Substitutions in a nanobody against an ASCH domain-containing protein

The target is an ASCH domain-containing protein from Bacillota.

Target sequence: MLGEKTATSSLYMLYNNEKLPKEGEYNIILNSKNEAKCITKTTKVYLKKFGEVSSEHAYKEGEGDKSLSYWSEVHERFFNECLASYNKKITLNYLVVCEEFELVHKIN

Starting nanobody, numbered sequentially along the chain: EVQLVESGGGVVQPGGSLRLSCVASRIDFSKEVMAWYRQTPGNQRDWLATIVSDGDTQYADSVKGRFTVSRDNAKNTVYLQMNSLRPEDTALYYCRDAWDNYWGQGTLVTVSS

Folding the sequences together gives this model.
Amino acid sequence: MLGEKTATSSLYMLYNNEKLPKEGEYNIILNSKNEAKCITKTTKVYLKKFGEVSSEHAYKEGEGDKSLSYWSEVHERFFNECLASYNKKITLNYLVVCEEFELVHKIN
Amino acid sequence: EVQLVESGGGVVQPGGSLRLSCVASRIDFSKEVMAWYRQTPGNQRDWLATIVSDGDTQYADSVKGRFTVSRDNAKNTVYLQMNSLRPEDTALYYCRDAWDNYWGQGTLVTVSS
Repeated sequence: MLGEKTATSSLYMLYNNEKLPKEGEYNIILNSKNEAKCITKTTKVYLKKFGEVSSEHAYKEGEGDKSLSYWSEVHERFFNECLASYNKKITLNYLVVCEEFELVHKIN
Repeated sequence: EVQLVESGGGVVQPGGSLRLSCVASRIDFSKEVMAWYRQTPGNQRDWLATIVSDGDTQYADSVKGRFTVSRDNAKNTVYLQMNSLRPEDTALYYCRDAWDNYWGQGTLVTVSS
């Protein structure tokens, strides 16, 4: 479990009418104390149904054993937490925003 | 300049059907994520349906089974087929390019007896 995280997932419906992530955008990543830790650049964004997220994407998120099975279990719980205030549960047909990025700069 | 132009709105009786069209200009439509929204006075725009460039779709629960979104990339057009219309479907309907955040001007649908 030594790989660096290079992808993330979010629920499309929770953007509502807000702007989606876009290739070429720079992101400042904060720690839990709101201190800037690094800058990333978004390199790829695409939408996939939750049930169609690839093992390659799961590997790039780098969680647990980096397997799709682990990714799916963790994200089912996480997305259900996100949806709880809407009285909804995740299904395989929900669109997921899959975002890939690269580290551009570490902030000391 | 990018333009999204909705059409096909009108007045229809409850239980009726309408098909909305949204024609996009000056974008690479085949790569875009297109969506339909509606708005009633005094409220935020409500998301209804989205179609991804590869044809995958997602619908709001309120319209699932009654509305169908589709696209014709050769005509730079996204459609919303609305069946079994109800008075609560009365609204201004917008098309949106979700990636570049462009909105059309809307087409009015009125469902009344």

All structures here are computed, and the effect of each substitution is inferred from those predictions rather than measured.

Design 1 makes V33I, D56N, R96S and N101K, and is predicted to bind far worse than the start. Binder Arg96 originally hydrogen-bonds to the backbone of target Asn16, Asn17 and Glu18, a loop that serine is probably too short to reach. Binder Val33, Asp56 and Asn101 also meet the target, at Leu47, Lys49 and, faintly, Asn17, so no single substitution can be blamed. The variant has no reliable placement, and the start remains the working design.

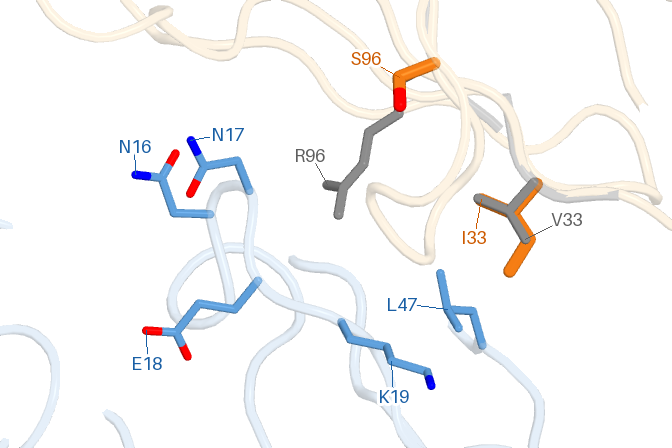
V33I and R96S near target Asn16 to Lys19 and Leu47, with old side chains in gray, new ones in orange and target residues in blue. Here and below, any dashes link polar atoms that lie close in one sampled model; some don't hold up in repeat predictions, and the text doesn't count them.

Design 2 combines V33L, T50P, T57L and A98S, which are expected to reduce affinity sharply. Binder Thr50 lies against target Tyr12 and hydrogen-bonds to it. Proline has no hydroxyl and can distort a strand, making it a plausible cause, though the modelled complex is too uncertain to show new contacts. None of the four is kept.

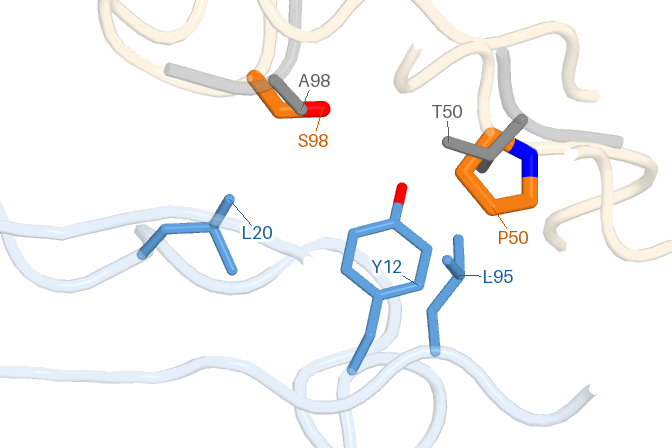
T50P and A98S with target Tyr12, Leu20 and Leu95.

With K31D, V52F, A98G and D100E, design 3 is predicted to bind much worse and is set aside. Binder Val52 sits against target Leu47 and Leu95, where a phenyl ring may be too bulky. Binder Asp100 forms a salt bridge with target Lys22, and glutamate keeps that charge at a longer reach. Binder Lys31 has no consistent contact to lose. No dependable binding geometry emerges to separate these effects.

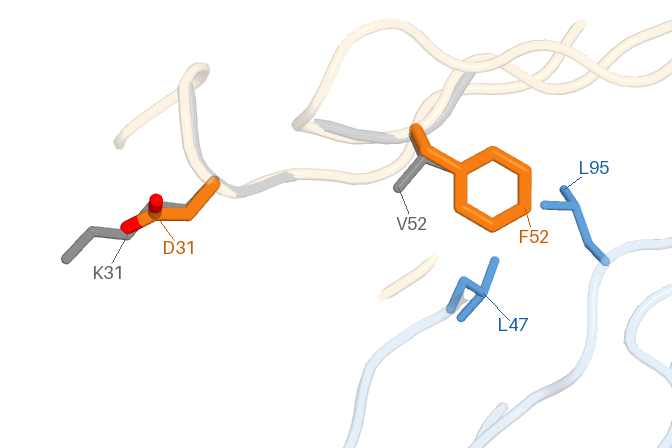
V52F and K31D, shown with target Leu47 and Leu95.

Design 4 pairs Q58E with D100Q, and a large drop in affinity is expected. Binder Gln58 rests on target Tyr94 and Leu95 and hydrogen-bonds to the latter's backbone. Glutamate has much the same shape but adds a charge, while D100Q removes the charge that pairs with target Lys22. That salt bridge may matter in this particular sequence, but the variant cannot be placed reliably and the cause stays open. The working design is unchanged.

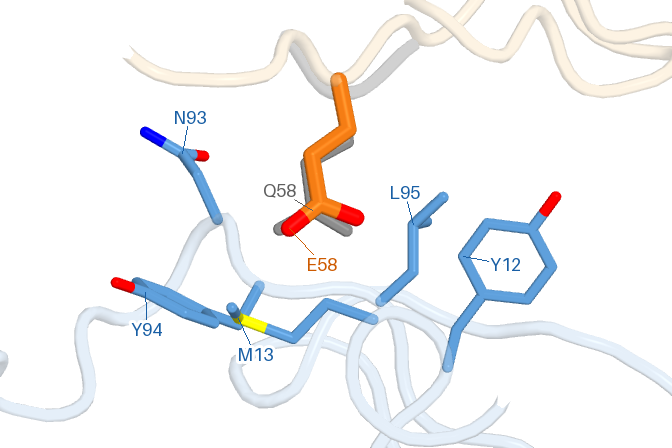
Q58E among target Tyr12, Met13, Asn93, Tyr94 and Leu95.

Design 5 introduces V52L and W99L and is predicted to bind better. Binder Leu52 keeps valine's contacts with target Leu47 and Leu95, and its extra carbon may fill this hydrophobic patch more fully. Where binder Trp99 lay against target Leu20, Val45 and Leu47, leucine only grazes them and Lys22. Elsewhere, binder Trp47 gains a backbone hydrogen bond to target Asn16, binder Val33 eases away from target Leu47, and binder Asp54 comes near the like-charged target Glu52.

A smaller residue at 99 may let the nanobody settle differently, although neither substitution is tested alone. Both pass into the working design.

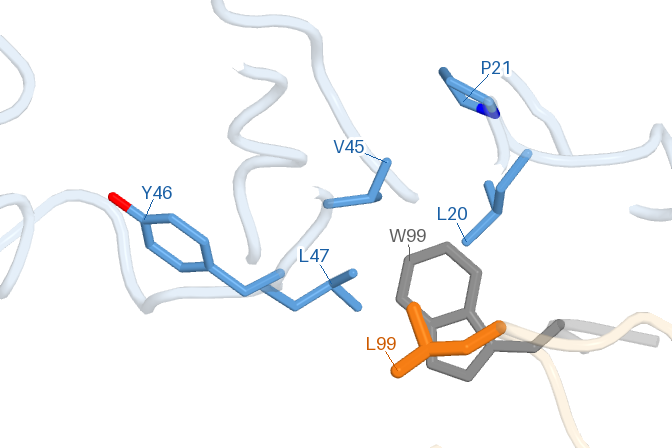
W99L beside target Leu20, Pro21, Val45, Tyr46 and Leu47.

Design 6, carrying L99Y and N101F, is predicted to bind far worse than the new working design. Binder Leu99 only skims the target around Leu20 and Val45, while binder Asn101 now lies against target Lys19. Two aromatic rings could crowd this part of CDR3, the third binding loop, but there is no trustworthy complex to confirm it. The pair is dropped.

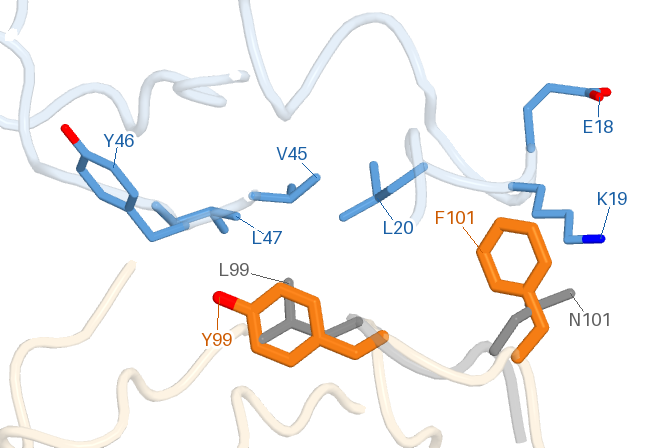
N101F and L99Y with target Glu18 to Leu20 and Val45 to Leu47.

In design 7, R96Y and L99F are expected to reduce affinity greatly. Tyrosine cannot reproduce the spread of hydrogen-bond donors that binder Arg96 offers the target backbone from Asn16 to Glu18. Phenylalanine also puts a rigid ring where leucine makes only light contact. Either could account for the uncertain docking, and neither is retained.

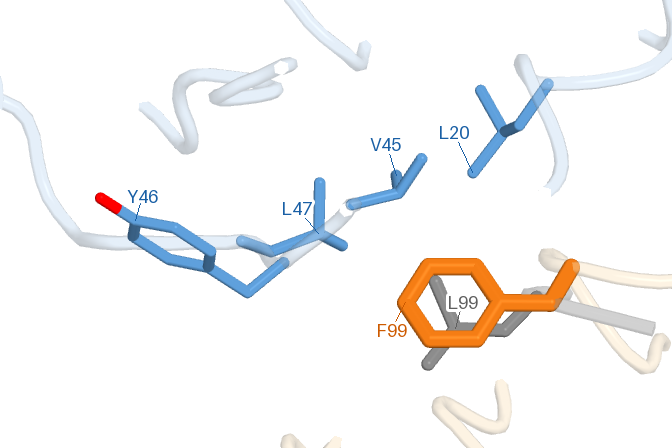
L99F next to target Leu20, Val45, Tyr46 and Leu47.

Design 8 brings together T57D, R96T, L99M and N101W, and is predicted to bind much worse. Threonine at 96 probably falls short of the target backbone that arginine reaches, and tryptophan at 101 needs far more room than asparagine beside target Lys19. Binder Thr57 and Leu99 have only glancing contacts to lose. The new contacts are unresolved, and the working design stands.

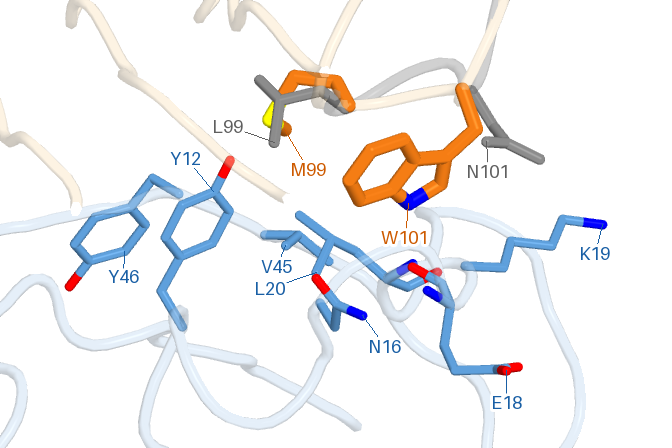
N101W and L99M with target residues including Lys19, Leu20 and Val45.

Design 9 makes T57Q and L99Y, with a steep loss of affinity expected. Binder Thr57 only brushes target Lys49, and the variant finds no convincing position, so the contacts explain little. L99Y is shared with design 6, which casts suspicion on tyrosine without isolating it. Size alone seems an incomplete explanation, since the start accommodates tryptophan here. Both substitutions are discarded.

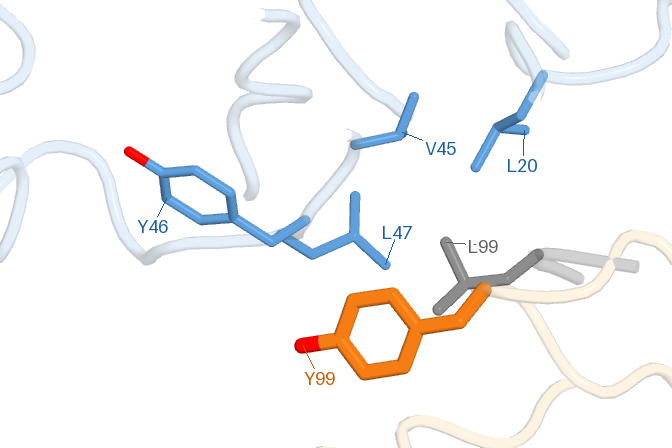
L99Y alongside target Leu20, Val45, Tyr46 and Leu47.

Design 10 carries D56T and N101K and is predicted to bind far worse. In the working design, binder Asp56 lies against target Lys49 and forms a salt bridge with it, though it is also near the negative target Glu52. Threonine removes both the attraction and the repulsion. Lysine at 101 would bring a positive charge next to target Lys19, a plausible penalty that the poorly defined complex cannot confirm. Neither is carried forward.

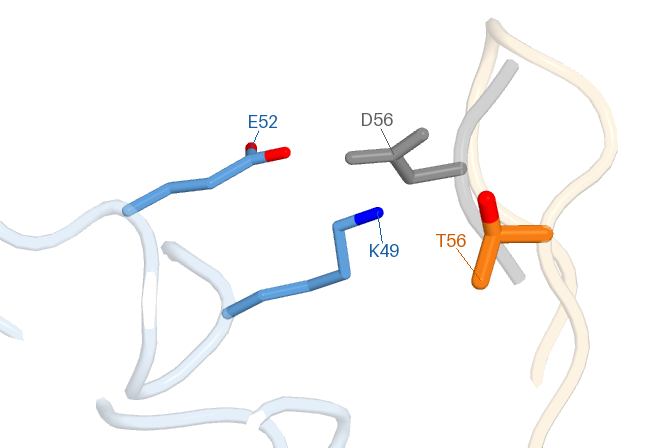
D56T near target Lys49 and Glu52.

For design 11, Q58L and D100Q are expected to reduce affinity by a wide margin. A leucine side chain cannot hydrogen-bond, so the link from binder Gln58 to the backbone of target Leu95 is probably lost. Binder Asp100 by now has only slight contact with target Lys22, making position 58 the likelier cause. The variant's placement is unreliable, and the working design stays.

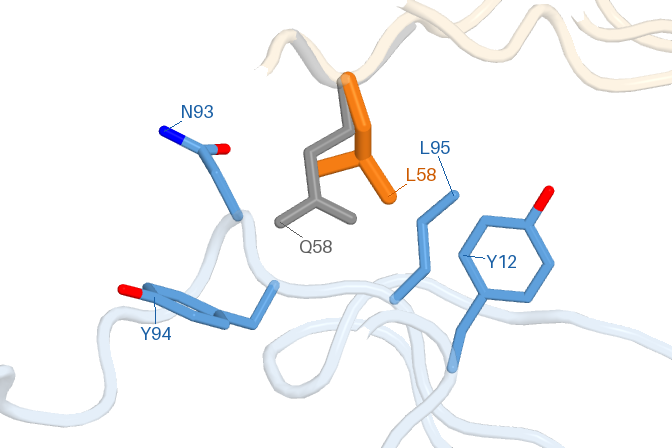
Q58L with target Tyr12, Asn93, Tyr94 and Leu95.

Design 12 applies A35N, L52R, D56H and L99G, and is predicted to bind much worse. Arginine at 52 would push a charge onto the hydrophobic target Leu47 and Leu95, and histidine at 56 gives up the salt bridge to target Lys49. Glycine may loosen CDR3, while asparagine at 35 adds polar bulk near target Tyr12. Without a credible complex these remain possibilities, and the set is left behind.

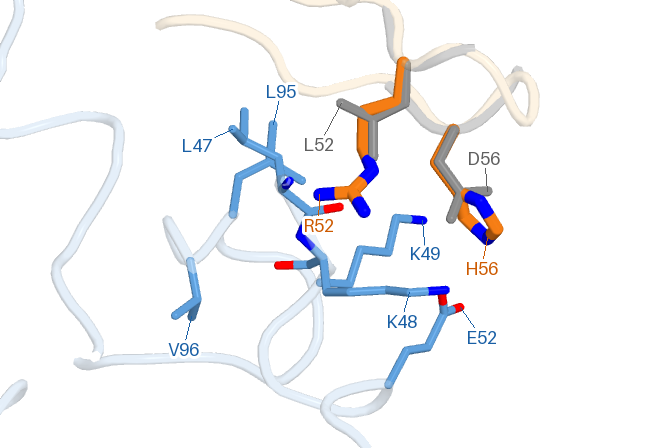
L52R and D56H with target residues including Leu47, Lys49, Glu52 and Leu95.

D56I, R96H, A98I and D100N make up design 13, which is expected to reduce affinity severely. Histidine is shorter than arginine and usually neutral, so it probably cannot maintain the bonds from binder position 96 to the target's Asn16 to Glu18 backbone. The isoleucines replace an aspartate paired with target Lys49 and an alanine just reaching target Tyr12 and Leu20. Their own contacts cannot be established, and nothing is adopted.

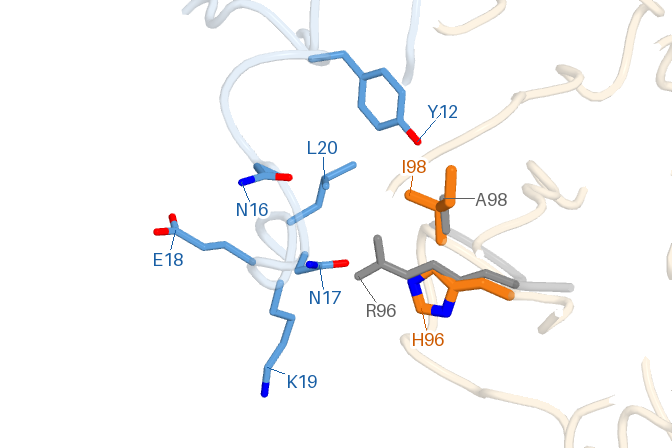
R96H and A98I beside target Tyr12 and Asn16 to Leu20.

Design 14 combines D56T, Q58E, A98V and D100Q, and is expected to enhance affinity. Binder Val98 now sits against target Tyr12 and Leu20, which alanine hardly reached, plausibly filling a small hydrophobic gap. Binder Thr56 stays against target Lys49, giving up the salt bridge but also the like-charge encounter with target Glu52. Binder Glu58 keeps the contact and backbone hydrogen bond with target Leu95 but no longer rests on Tyr94. Binder Gln100, like the aspartate before it, only grazes target Lys22.

Elsewhere, binder Asp54 is no longer close to target Glu52, binder Thr50 loses its packing against target Leu95, and binder Arg96 loses its bond to target Asn16. Three of these substitutions appeared in designs 4 and 10, so their effects seem to depend on the surrounding sequence. A98V is the only new one, but it is not isolated and cannot take sole credit. All four enter the working design.

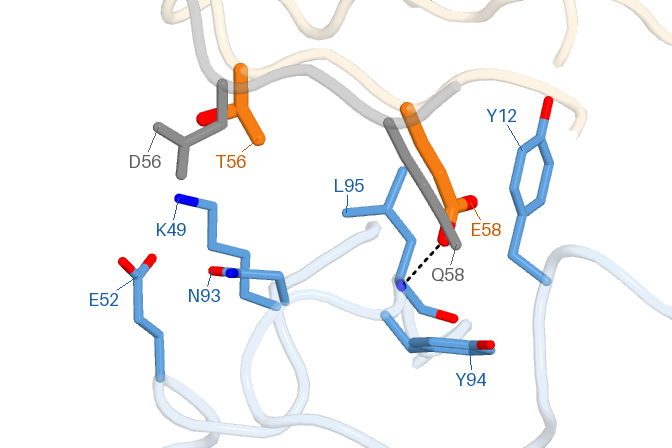
Q58E and D56T with target Tyr12, Lys49, Glu52 and Asn93 to Leu95.

Design 15 introduces V33I, E58R, R96K and N101D, and is predicted to bind far worse than this working design. Arginine at 58 reverses the charge and lengthens a residue bonded to the backbone of target Leu95. Lysine at 96 preserves the charge but lacks arginine's flat, branched tip, which may be needed for the bond to the backbone of target Glu18. No clear binding mode is found, and the substitutions are dropped.

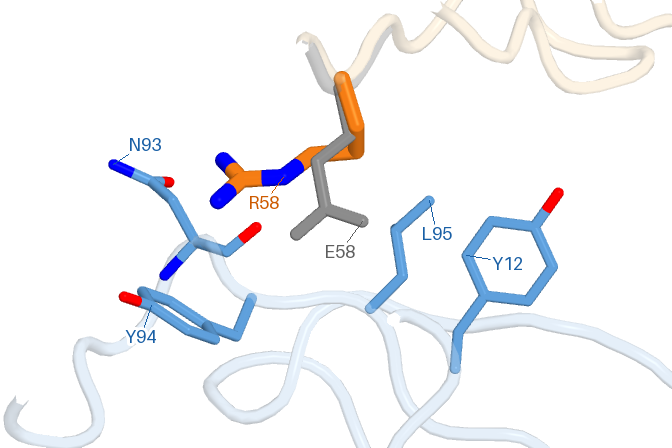
E58R near target Tyr12, Asn93, Tyr94 and Leu95.

Design 16 makes A35V, L52Y, L99N and N101D, which are expected to reduce affinity greatly. Tyrosine at 52, like phenylalanine earlier, may fit poorly against target Leu47 and Leu95. Asparagine at 99 brings a polar group to a mostly hydrophobic patch, and valine at 35 could crowd target Tyr12. Aspartate at 101 might attract target Lys19, but the complex is too uncertain to tell. The working design is kept.

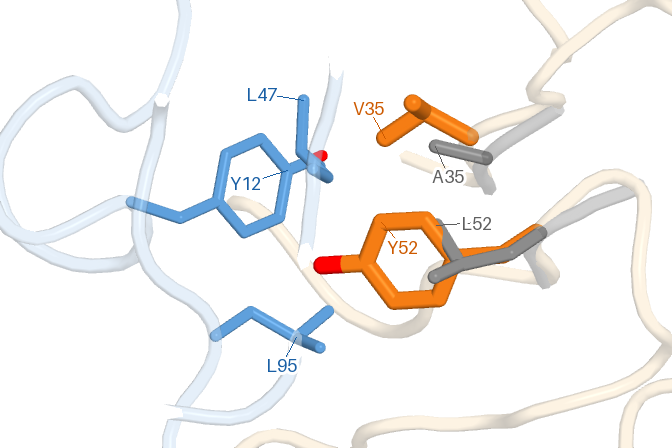
L52Y and A35V with target Tyr12, Leu47 and Leu95.

The best overall is design 14, which carries V52L, D56T, Q58E, A98V, W99L and D100Q. It is predicted to bind far better than the start, with moderate confidence in the modelled interface.

Final sequence: EVQLVESGGGVVQPGGSLRLSCVASRIDFSKEVMAWYRQTPGNQRDWLATILSDGTTEYADSVKGRFTVSRDNAKNTVYLQMNSLRPEDTALYYCRDVLQNYWGQGTLVTVSS

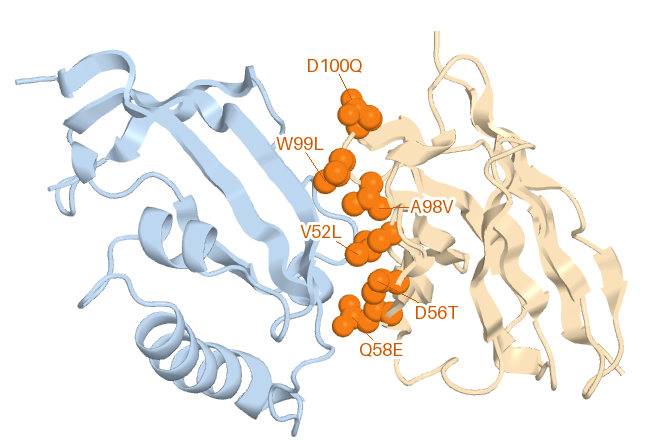
The whole final complex, with the target in pale blue, the binder in pale orange and side chains that differ from the start as orange spheres.

Against this target, the predictions favor medium-sized aliphatic side chains on the hydrophobic surfaces: leucine at binder position 52 against target Leu47 and Leu95, valine at 98 against target Tyr12 and Leu20, and a lightly touching leucine at 99. Around these they favor hydrogen bonds from binder Thr50 to target Tyr12, from binder Arg96 to the backbone of target Glu18, and from glutamate or glutamine at 58, depending on context, to the backbone of target Leu95. The small polar binder residues Thr56 and Asn101 lie against target Lys49 and Lys19.

The nanobody's framework, which is never varied, also carries much of the modelled interface. Its Tyr37, Arg45, Trp47 and Trp103 gather around target Asn16 and Asn17, and its Asp61 forms a salt bridge with target Lys88.

The predictions disfavor designs that replace binder Arg96, or that put proline at 50, an aromatic or charged residue at 52, leucine or arginine at 58, tyrosine at 99, or a bulky or charged residue at 101. Each of these appears only alongside other substitutions, so the evidence is firmer for the combinations than for any one residue.